Q: The target is a bacterial DUF1499 domain-containing protein, with this sequence: MKRMTPEEASTYLGIQHDGGLSPCPEMPNAVCSYFPKDQRHFLEPISFEGTEDSAKERLKAIAASLSGTSLVSEDGPYLHFEFQTFFFKAIDDVEFLIDEEKQMIHFRSASREGYWDMGKNSRRMKKIKDLFQSIQV

The starting design is a 66-residue minibinder: MSLRERIEELMMIVKERAYALKAANEEDGSGENSEEIEVLQEIFWKLEDMYEEVVEEEERERRRRQ

Predicted complex (target, then binder):
């Protein structure tokens, strides 16, 4: 199985022509919510209550609380963060697409390089989901 | 050996074992080692969290001495 180059990985970023996120790469180095039939990479989207703007601001606050993150772009319902850990050199792209109508946040979290991420992208997304759903009352 | 280096060494040991088990599963097409792989992943990322804390504390100490 051929590893994707950083240039190839970057072409998958952003909102696609169908209004959704790109599928995950073939390698076990990503998770996504937009393609439930891809069971090797699939994780359930994040449910929320509220507006697109309130969900975006909460995601930004959560990401800012995590190590090694940078906000790269924001465009309407779309957010793109870069994450990096100290042990692995590759950058991970974490994208969110907020669907206010369905009250769901879709995501794609993928490493730009490498074959297997040691479950890193799955672990990160589960942590973000847990933090998002632990609303202080 | 520094605490940082000790953590790195453990992470390498855990990672190498996890990779070996994953390769064995892929060779056989089996899920035989999946529970062990999950445990090793959990240990690895807990070590990464500890590593990050040590690096951040070293950075804070370096800044305080300036």
């Amino acid at each position: 199985m051929k590893r994707m180059t950083p240039e190839e990985a970057s072409t998958y970023l952003g909102i696609q022509h169908d209004g959704g996120l790109s599928p995950c790469p073939e390698m076990p180095n990503a998770v996504c919510s937009y393609f439930p039939k891809d069971q090797r990479h699939f994780l359930e989207p994040i449910s929320f209550e509220g507006t697109e703007d309130s969900a975006k601001e909460r995601l930004k606050a959560i990401a800012a609380s995590l190590s090694g993150t940078s906000l790269v772009s924001e465009d309407g319902p779309y957010l793109h963060f870069e994450f990096q850990t100290f042990f692995f050199k590759a950058i991970d792209d974490v994208e969110f697409l907020i669907d206010e109508e369905k009250q769901m946040i879709h995501f794609r979290s993928a490493s730009r390089e490498g074959y297997w991420d040691m479950g890193k992208n799955s672990r990160r997304m589960k942590k973000i989901k847990d933090l998002f759903q632990s609303i202080q009352v | 050996m520094s605490l940082r280096e000790r953590i790195e060494e453990l992470m390498m040991i855990v990672k190498e074992r996890a990779y070996a088990l994953k390769a064995a599963n892929e060779e056989d097409g089996s899920g035989e080692n999946s529970e062990e792989i999950e445990v090793l992943q959990e240990i690895f990322w807990k070590l990464e969290d500890m590593y990050e804390e040590v690096v951040e504390e070293e950075e804070r100490e370096r800044r305080r001495r300036q």

Where do they meet?

A: Two binder helices lie against a largely hydrophobic site built mostly from target loops. One patch holds Phe86, Phe87 and Phe88, and another Tyr115, Trp116 and Met118, with Lys120 and Arg123 on a helix nearby. All structures and outcomes here are computed, so experiments might show something different.

Q: How would you characterise the effect of the binder's Glu26→Asp?

A: Predicted binding is essentially unaltered. In the first helix, Glu26 hydrogen-bonds to the target's Tyr115 and rests against it. The shorter aspartate keeps only the hydrogen bond, which appears to be enough.

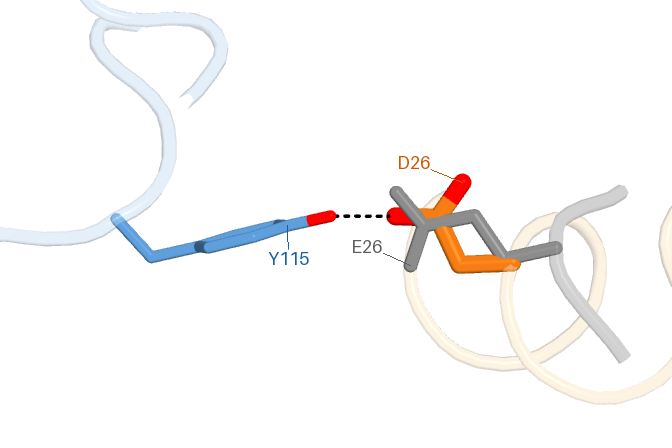
Glu26→Asp beside Tyr115, with the old side chain gray, the new one orange and target residues blue. Throughout, dashed lines are the polar contacts of just the one model drawn; the description keeps to bonds found in a majority of the models.

Q: If we introduce Trp45→Ala, should we expect an improvement?

A: No, expect a decline. From the second helix, tryptophan spans the target's Thr85, Phe88, Met118, Lys120 and Arg123 and hydrogen-bonds to the Met118 backbone. Alanine reaches only Arg123, so the lost coverage is a likely cause.

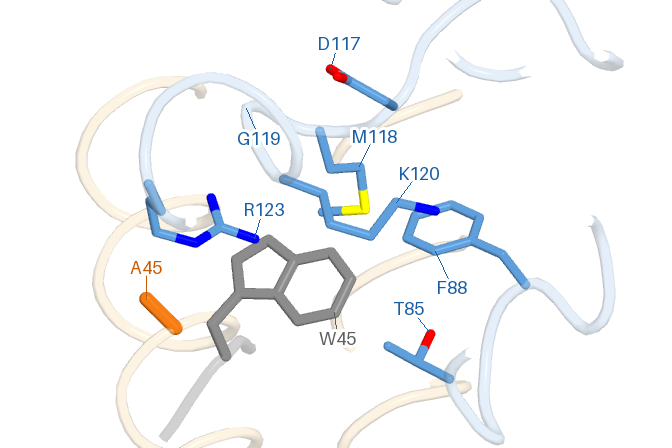
Trp45→Ala with target residues including Phe88, Met118, Lys120 and Arg123.

Q: What would Val55→Pro do to binding strength, if anything?

A: Probably nothing, by the prediction. Valine in the second helix touches the target's Phe86, whereas proline makes no lasting contact. The binder's Glu52 also leaves that ring, but its Glu8 arrives, perhaps compensating.

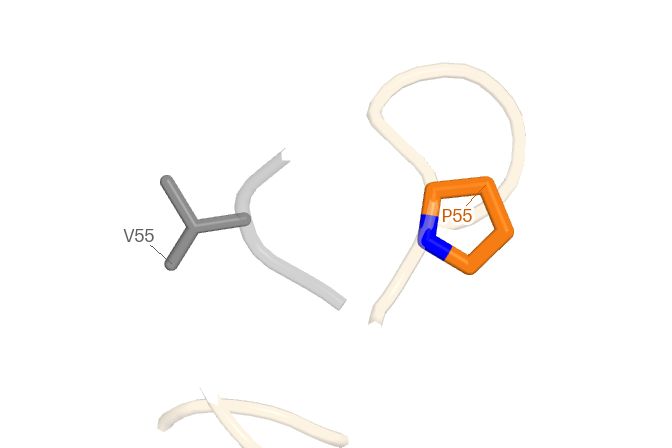
Val55→Pro, with the old binder laid onto the new pose and no target residue close enough to draw.

Q: Good or bad for binding: Ile37→Phe?

A: Bad, as modelled. Both side chains meet the target's Trp116 from the second helix, but the variant loses packing between binder Glu26 and target Tyr115, and between binder Trp45 and target Thr85. The bulkier ring may nudge the binder out of place.

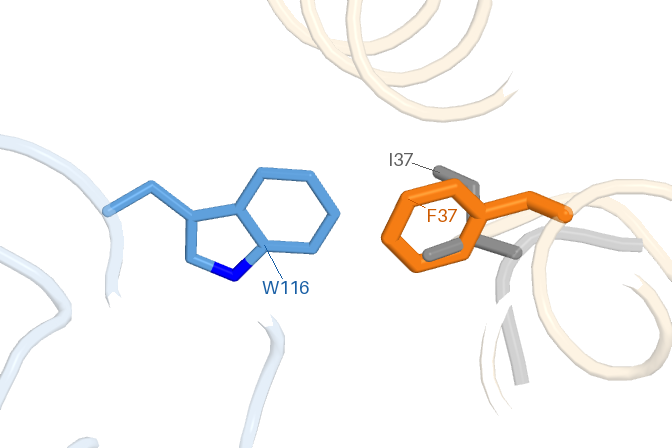
Ile37→Phe beside the target's Trp116.

Q: Should I expect Trp45→Glu to boost binding?

A: No, a decline is predicted. Glutamate forms a salt bridge with the target's Arg123, while the binder's Asp49 loses its own. As with alanine, tryptophan's broad packing and backbone hydrogen bond disappear, and a charge pair apparently cannot replace them.

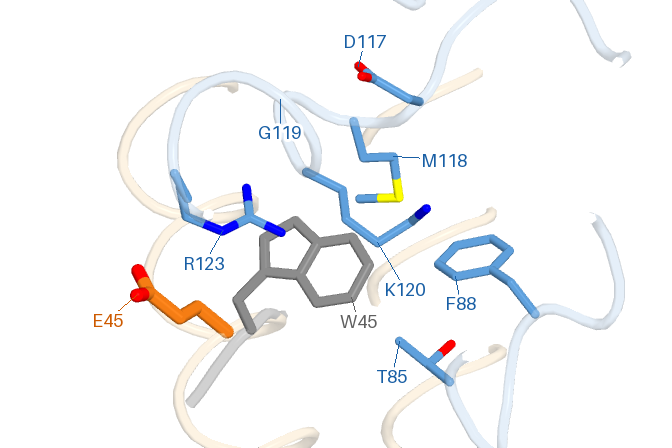
Trp45→Glu with target residues including Phe88, Met118, Lys120 and Arg123.

Q: What is the effect of Asp49→Ser?

A: Computed binding stays about the same. Serine gives up this second-helix salt bridge to the target's Arg123 and makes no steady contact instead. The pair seems dispensable, as salt bridges exposed to water often are.

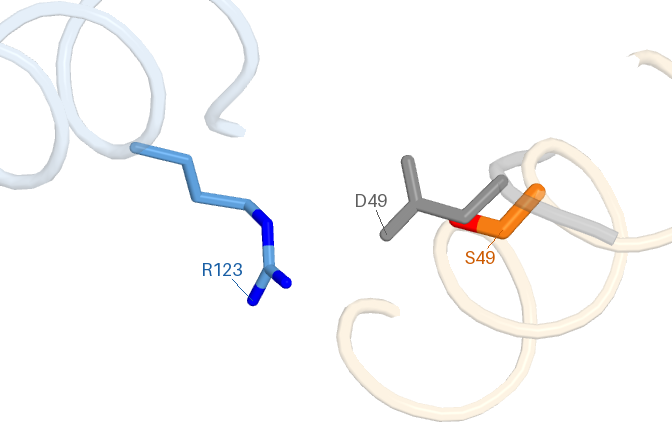
Asp49→Ser near the target's Arg123.

Q: Would introducing Gln41→Trp improve the binder?

A: No, expect a steep decline. Glutamine in the second helix lies against the target's Trp116 and Met118 and hydrogen-bonds to the Met118 backbone. The variant cannot be placed reliably on the target, which suggests too little room for tryptophan.

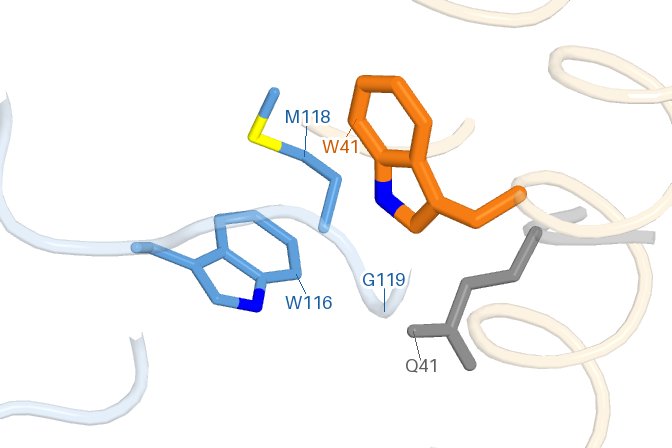
Gln41→Trp with the target's Trp116, Met118 and Gly119.

Q: What would you expect from Val55→Tyr?

A: Probably no change in predicted strength. Tyrosine touches the target's Phe86 just as valine does, and the binder's Glu48 now leans on that ring too. With proline also tolerated, this position looks permissive.

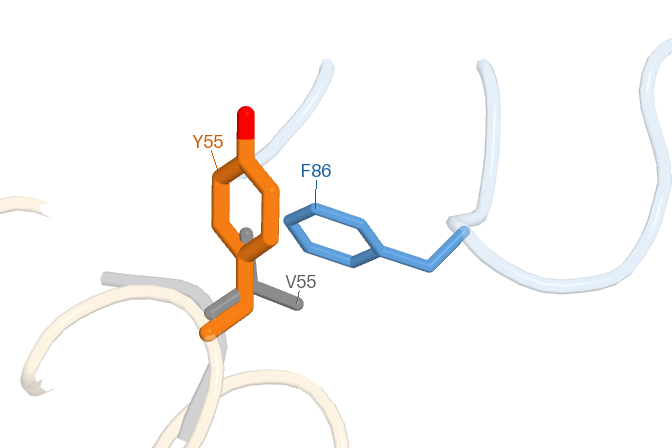
Val55→Tyr beside the target's Phe86.

Q: Is Met11→Leu good or bad?

A: Neither, in the model. Both hydrophobic side chains meet the target's Phe87 from the first helix. Around them, the binder's Glu8 and Tyr51 gain contact with Phe87 while Lys15 and Phe44 lose it, apparently an even trade.

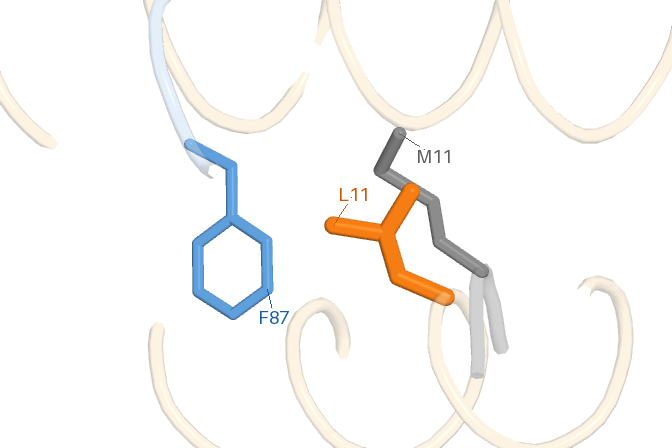
Met11→Leu beside the target's Phe87.

Q: Is a boost likely from Ala18→Arg?

A: No, predicted binding falls sharply. This first-helix alanine nestles against the target's Trp116 and Met118. With arginine, no dependable binding arrangement emerges, presumably because a long, charged side chain cannot fit that snug, greasy spot. The starting design remains the running best.

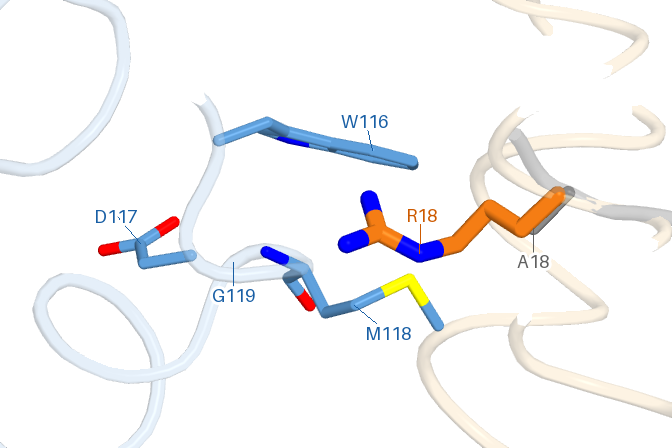
Ala18→Arg near the target's Trp116 and Met118, with the variant laid onto the earlier design's pose.

Q: How does Lys15→Arg affect binding?

A: Predicted binding improves, and this variant becomes the running best. Lysine in the first helix touches the target's Phe87, while arginine lies against Phe88, where its flat guanidinium group may suit the ring. The binder's Glu48 also gains a salt bridge to the target's Lys120, and binder Trp45 trades Thr85 and Phe88 for Gly119. The benefit may come from this wider resettling.

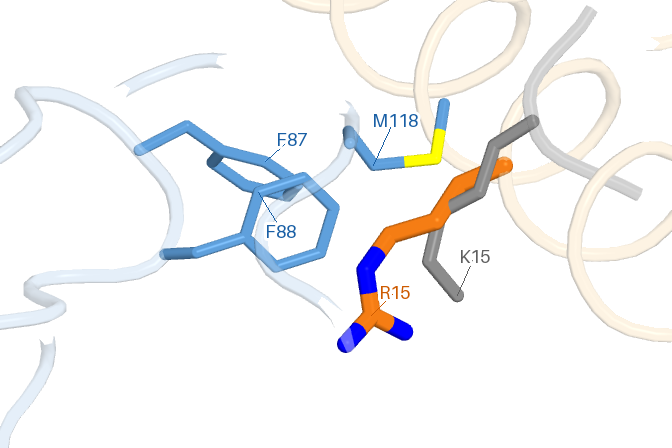
Lys15→Arg with the target's Phe87, Phe88 and Met118.

Q: If we add Glu56→Gln, should the binder improve?

A: No, expect no meaningful change. In the running best, this second-helix glutamate hydrogen-bonds to the target's Ser67 and touches Phe86. Glutamine keeps only the Phe86 contact, so the hydrogen bond seems to matter little.

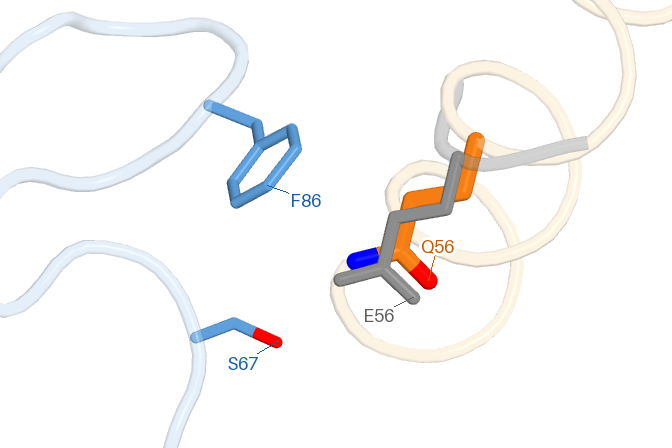
Glu56→Gln with the target's Ser67 and Phe86.

Q: What would Glu8→Trp do to the strength of binding?

A: Probably weaken it, the prediction says. Glutamate in the first helix touches the target's Phe87, and tryptophan reaches Phe88 as well. However, binder Gln41 loses its hydrogen bond to the target's Met118 backbone, and binder Phe44 moves from Phe88 to Phe87. The extra bulk may disturb the fit elsewhere.

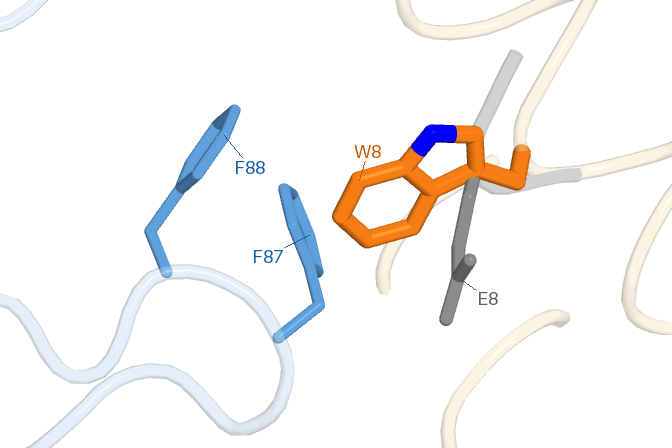
Glu8→Trp with the target's Phe87 and Phe88.

Q: Good or bad: Met12→Ile?

A: Good, by the prediction, and it joins Arg15 in the running best. Methionine in the first helix touches only the target's Phe87, whereas isoleucine meets both Phe87 and Phe88. A compact, branched side chain plausibly fits these rings better, although binder Glu56 slips off the target's Phe86.

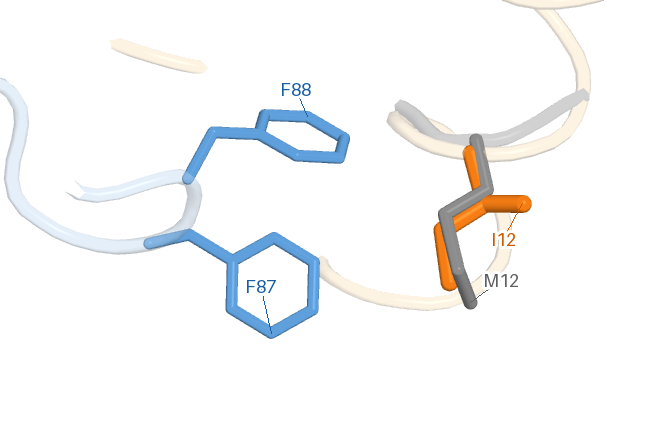
Met12→Ile with the target's Phe87 and Phe88.

Q: Should I expect a boost from Glu48→Ser?

A: No, expect a large decline. Glutamate in the second helix forms the salt bridge with the target's Lys120, and the short, neutral serine holds no contact. Binder Trp45 also leaves the target's Gly119. Unlike Asp49's charge pair, this one appears important.

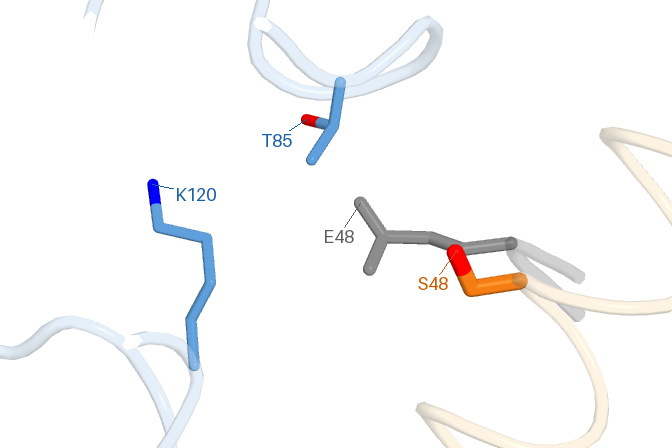
Glu48→Ser with the target's Thr85 and Lys120.

Q: How would you describe the effect of Arg15→Leu?

A: Modelled binding suffers badly. Leucine keeps arginine's contact with the target's Phe88 and adds Met118, but the bridge from binder Glu48 to target Lys120 disappears. Since lysine at position 15 lacks that bridge too, arginine may support it in a way that neither charge nor hydrophobicity alone can.

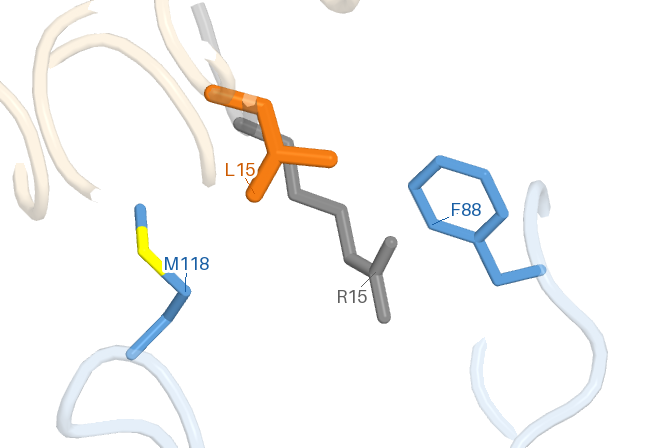
Arg15→Leu with the target's Phe88 and Met118.

Q: If we introduce Met11→Leu now, alongside Ile12 and Arg15, should we expect improvement?

A: No, a large decline is predicted, although this edit is neutral in the starting design. Leucine still touches the target's Phe87, but binder Glu48 loses target Lys120 and binder Trp45 shifts off target Gly119. Flexible methionine may be needed in this newer arrangement, though the contacts do not show why.

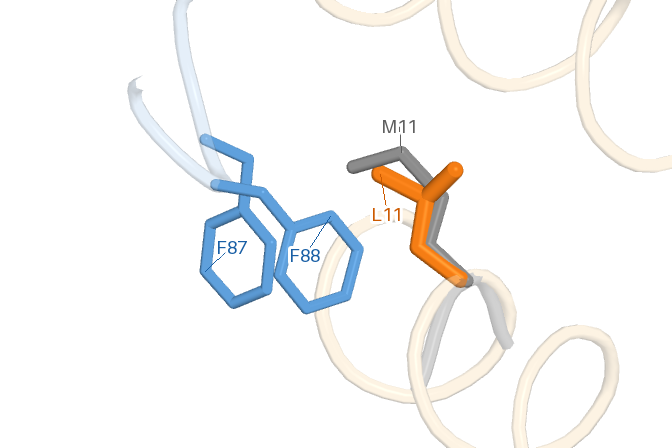
Met11→Leu with the target's Phe87 and Phe88.

Q: What would you expect Phe44→Leu to do?

A: Probably weaken the computed binding. Phenylalanine in the second helix spans the target's Phe88 and Met118, while leucine reaches only Met118. Binder Met11 picks up Phe88, but seemingly cannot make up for the missing ring.

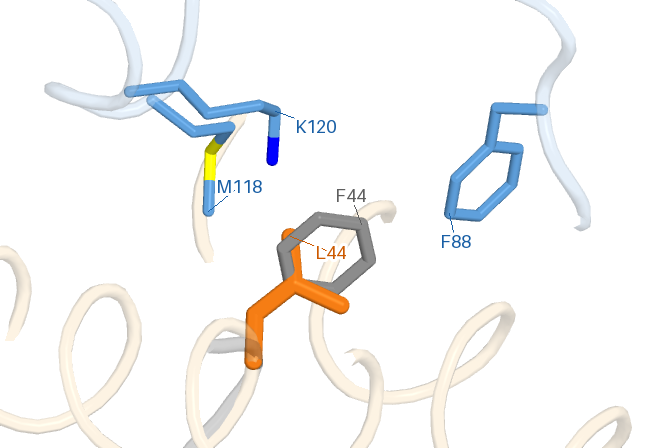
Phe44→Leu with the target's Phe88, Met118 and Lys120.

Q: Which design comes out best?

A: The one carrying Lys15→Arg and Met12→Ile, predicted to bind far better than the start, with a confidently modelled interface: MSLRERIEELMIIVRERAYALKAANEEDGSGENSEEIEVLQEIFWKLEDMYEEVVEEEERERRRRQ

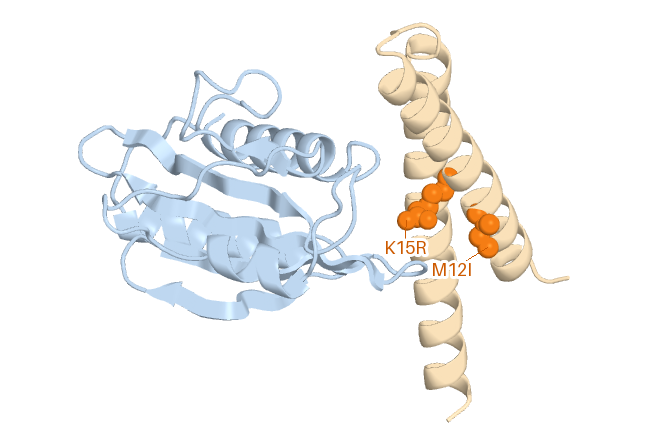
The final complex, with the target pale blue, the binder pale orange and the side chains that differ from the start as orange spheres.

Q: What does this target want from a binder?

A: The predictions favor close-fitting cover of its hydrophobic loops. Against the target's Phe87 and Phe88, that means flexible Met11, branched Ile12 and Arg15 on the binder, with aromatic Phe44 spanning Phe88 and Met118. Around the target's Trp116 and Met118, they favor tiny Ala18, moderately sized Ile37 and slender, polar Gln41, with broad Trp45 beside the Met118 backbone. The binder's Tyr19 also contacts this patch but is never varied.

Among charge pairs, binder Glu48 with target Lys120 appears to matter most, since every variant that breaks it has far weaker predicted binding. Binder positions 26, 49, 55 and 56 tolerate the edits tried. Avoid added bulk at 8, 18, 37 and 41, smaller side chains at 44, 45 and 48, and leucine at 15, or at 11 once Ile12 and Arg15 are in place.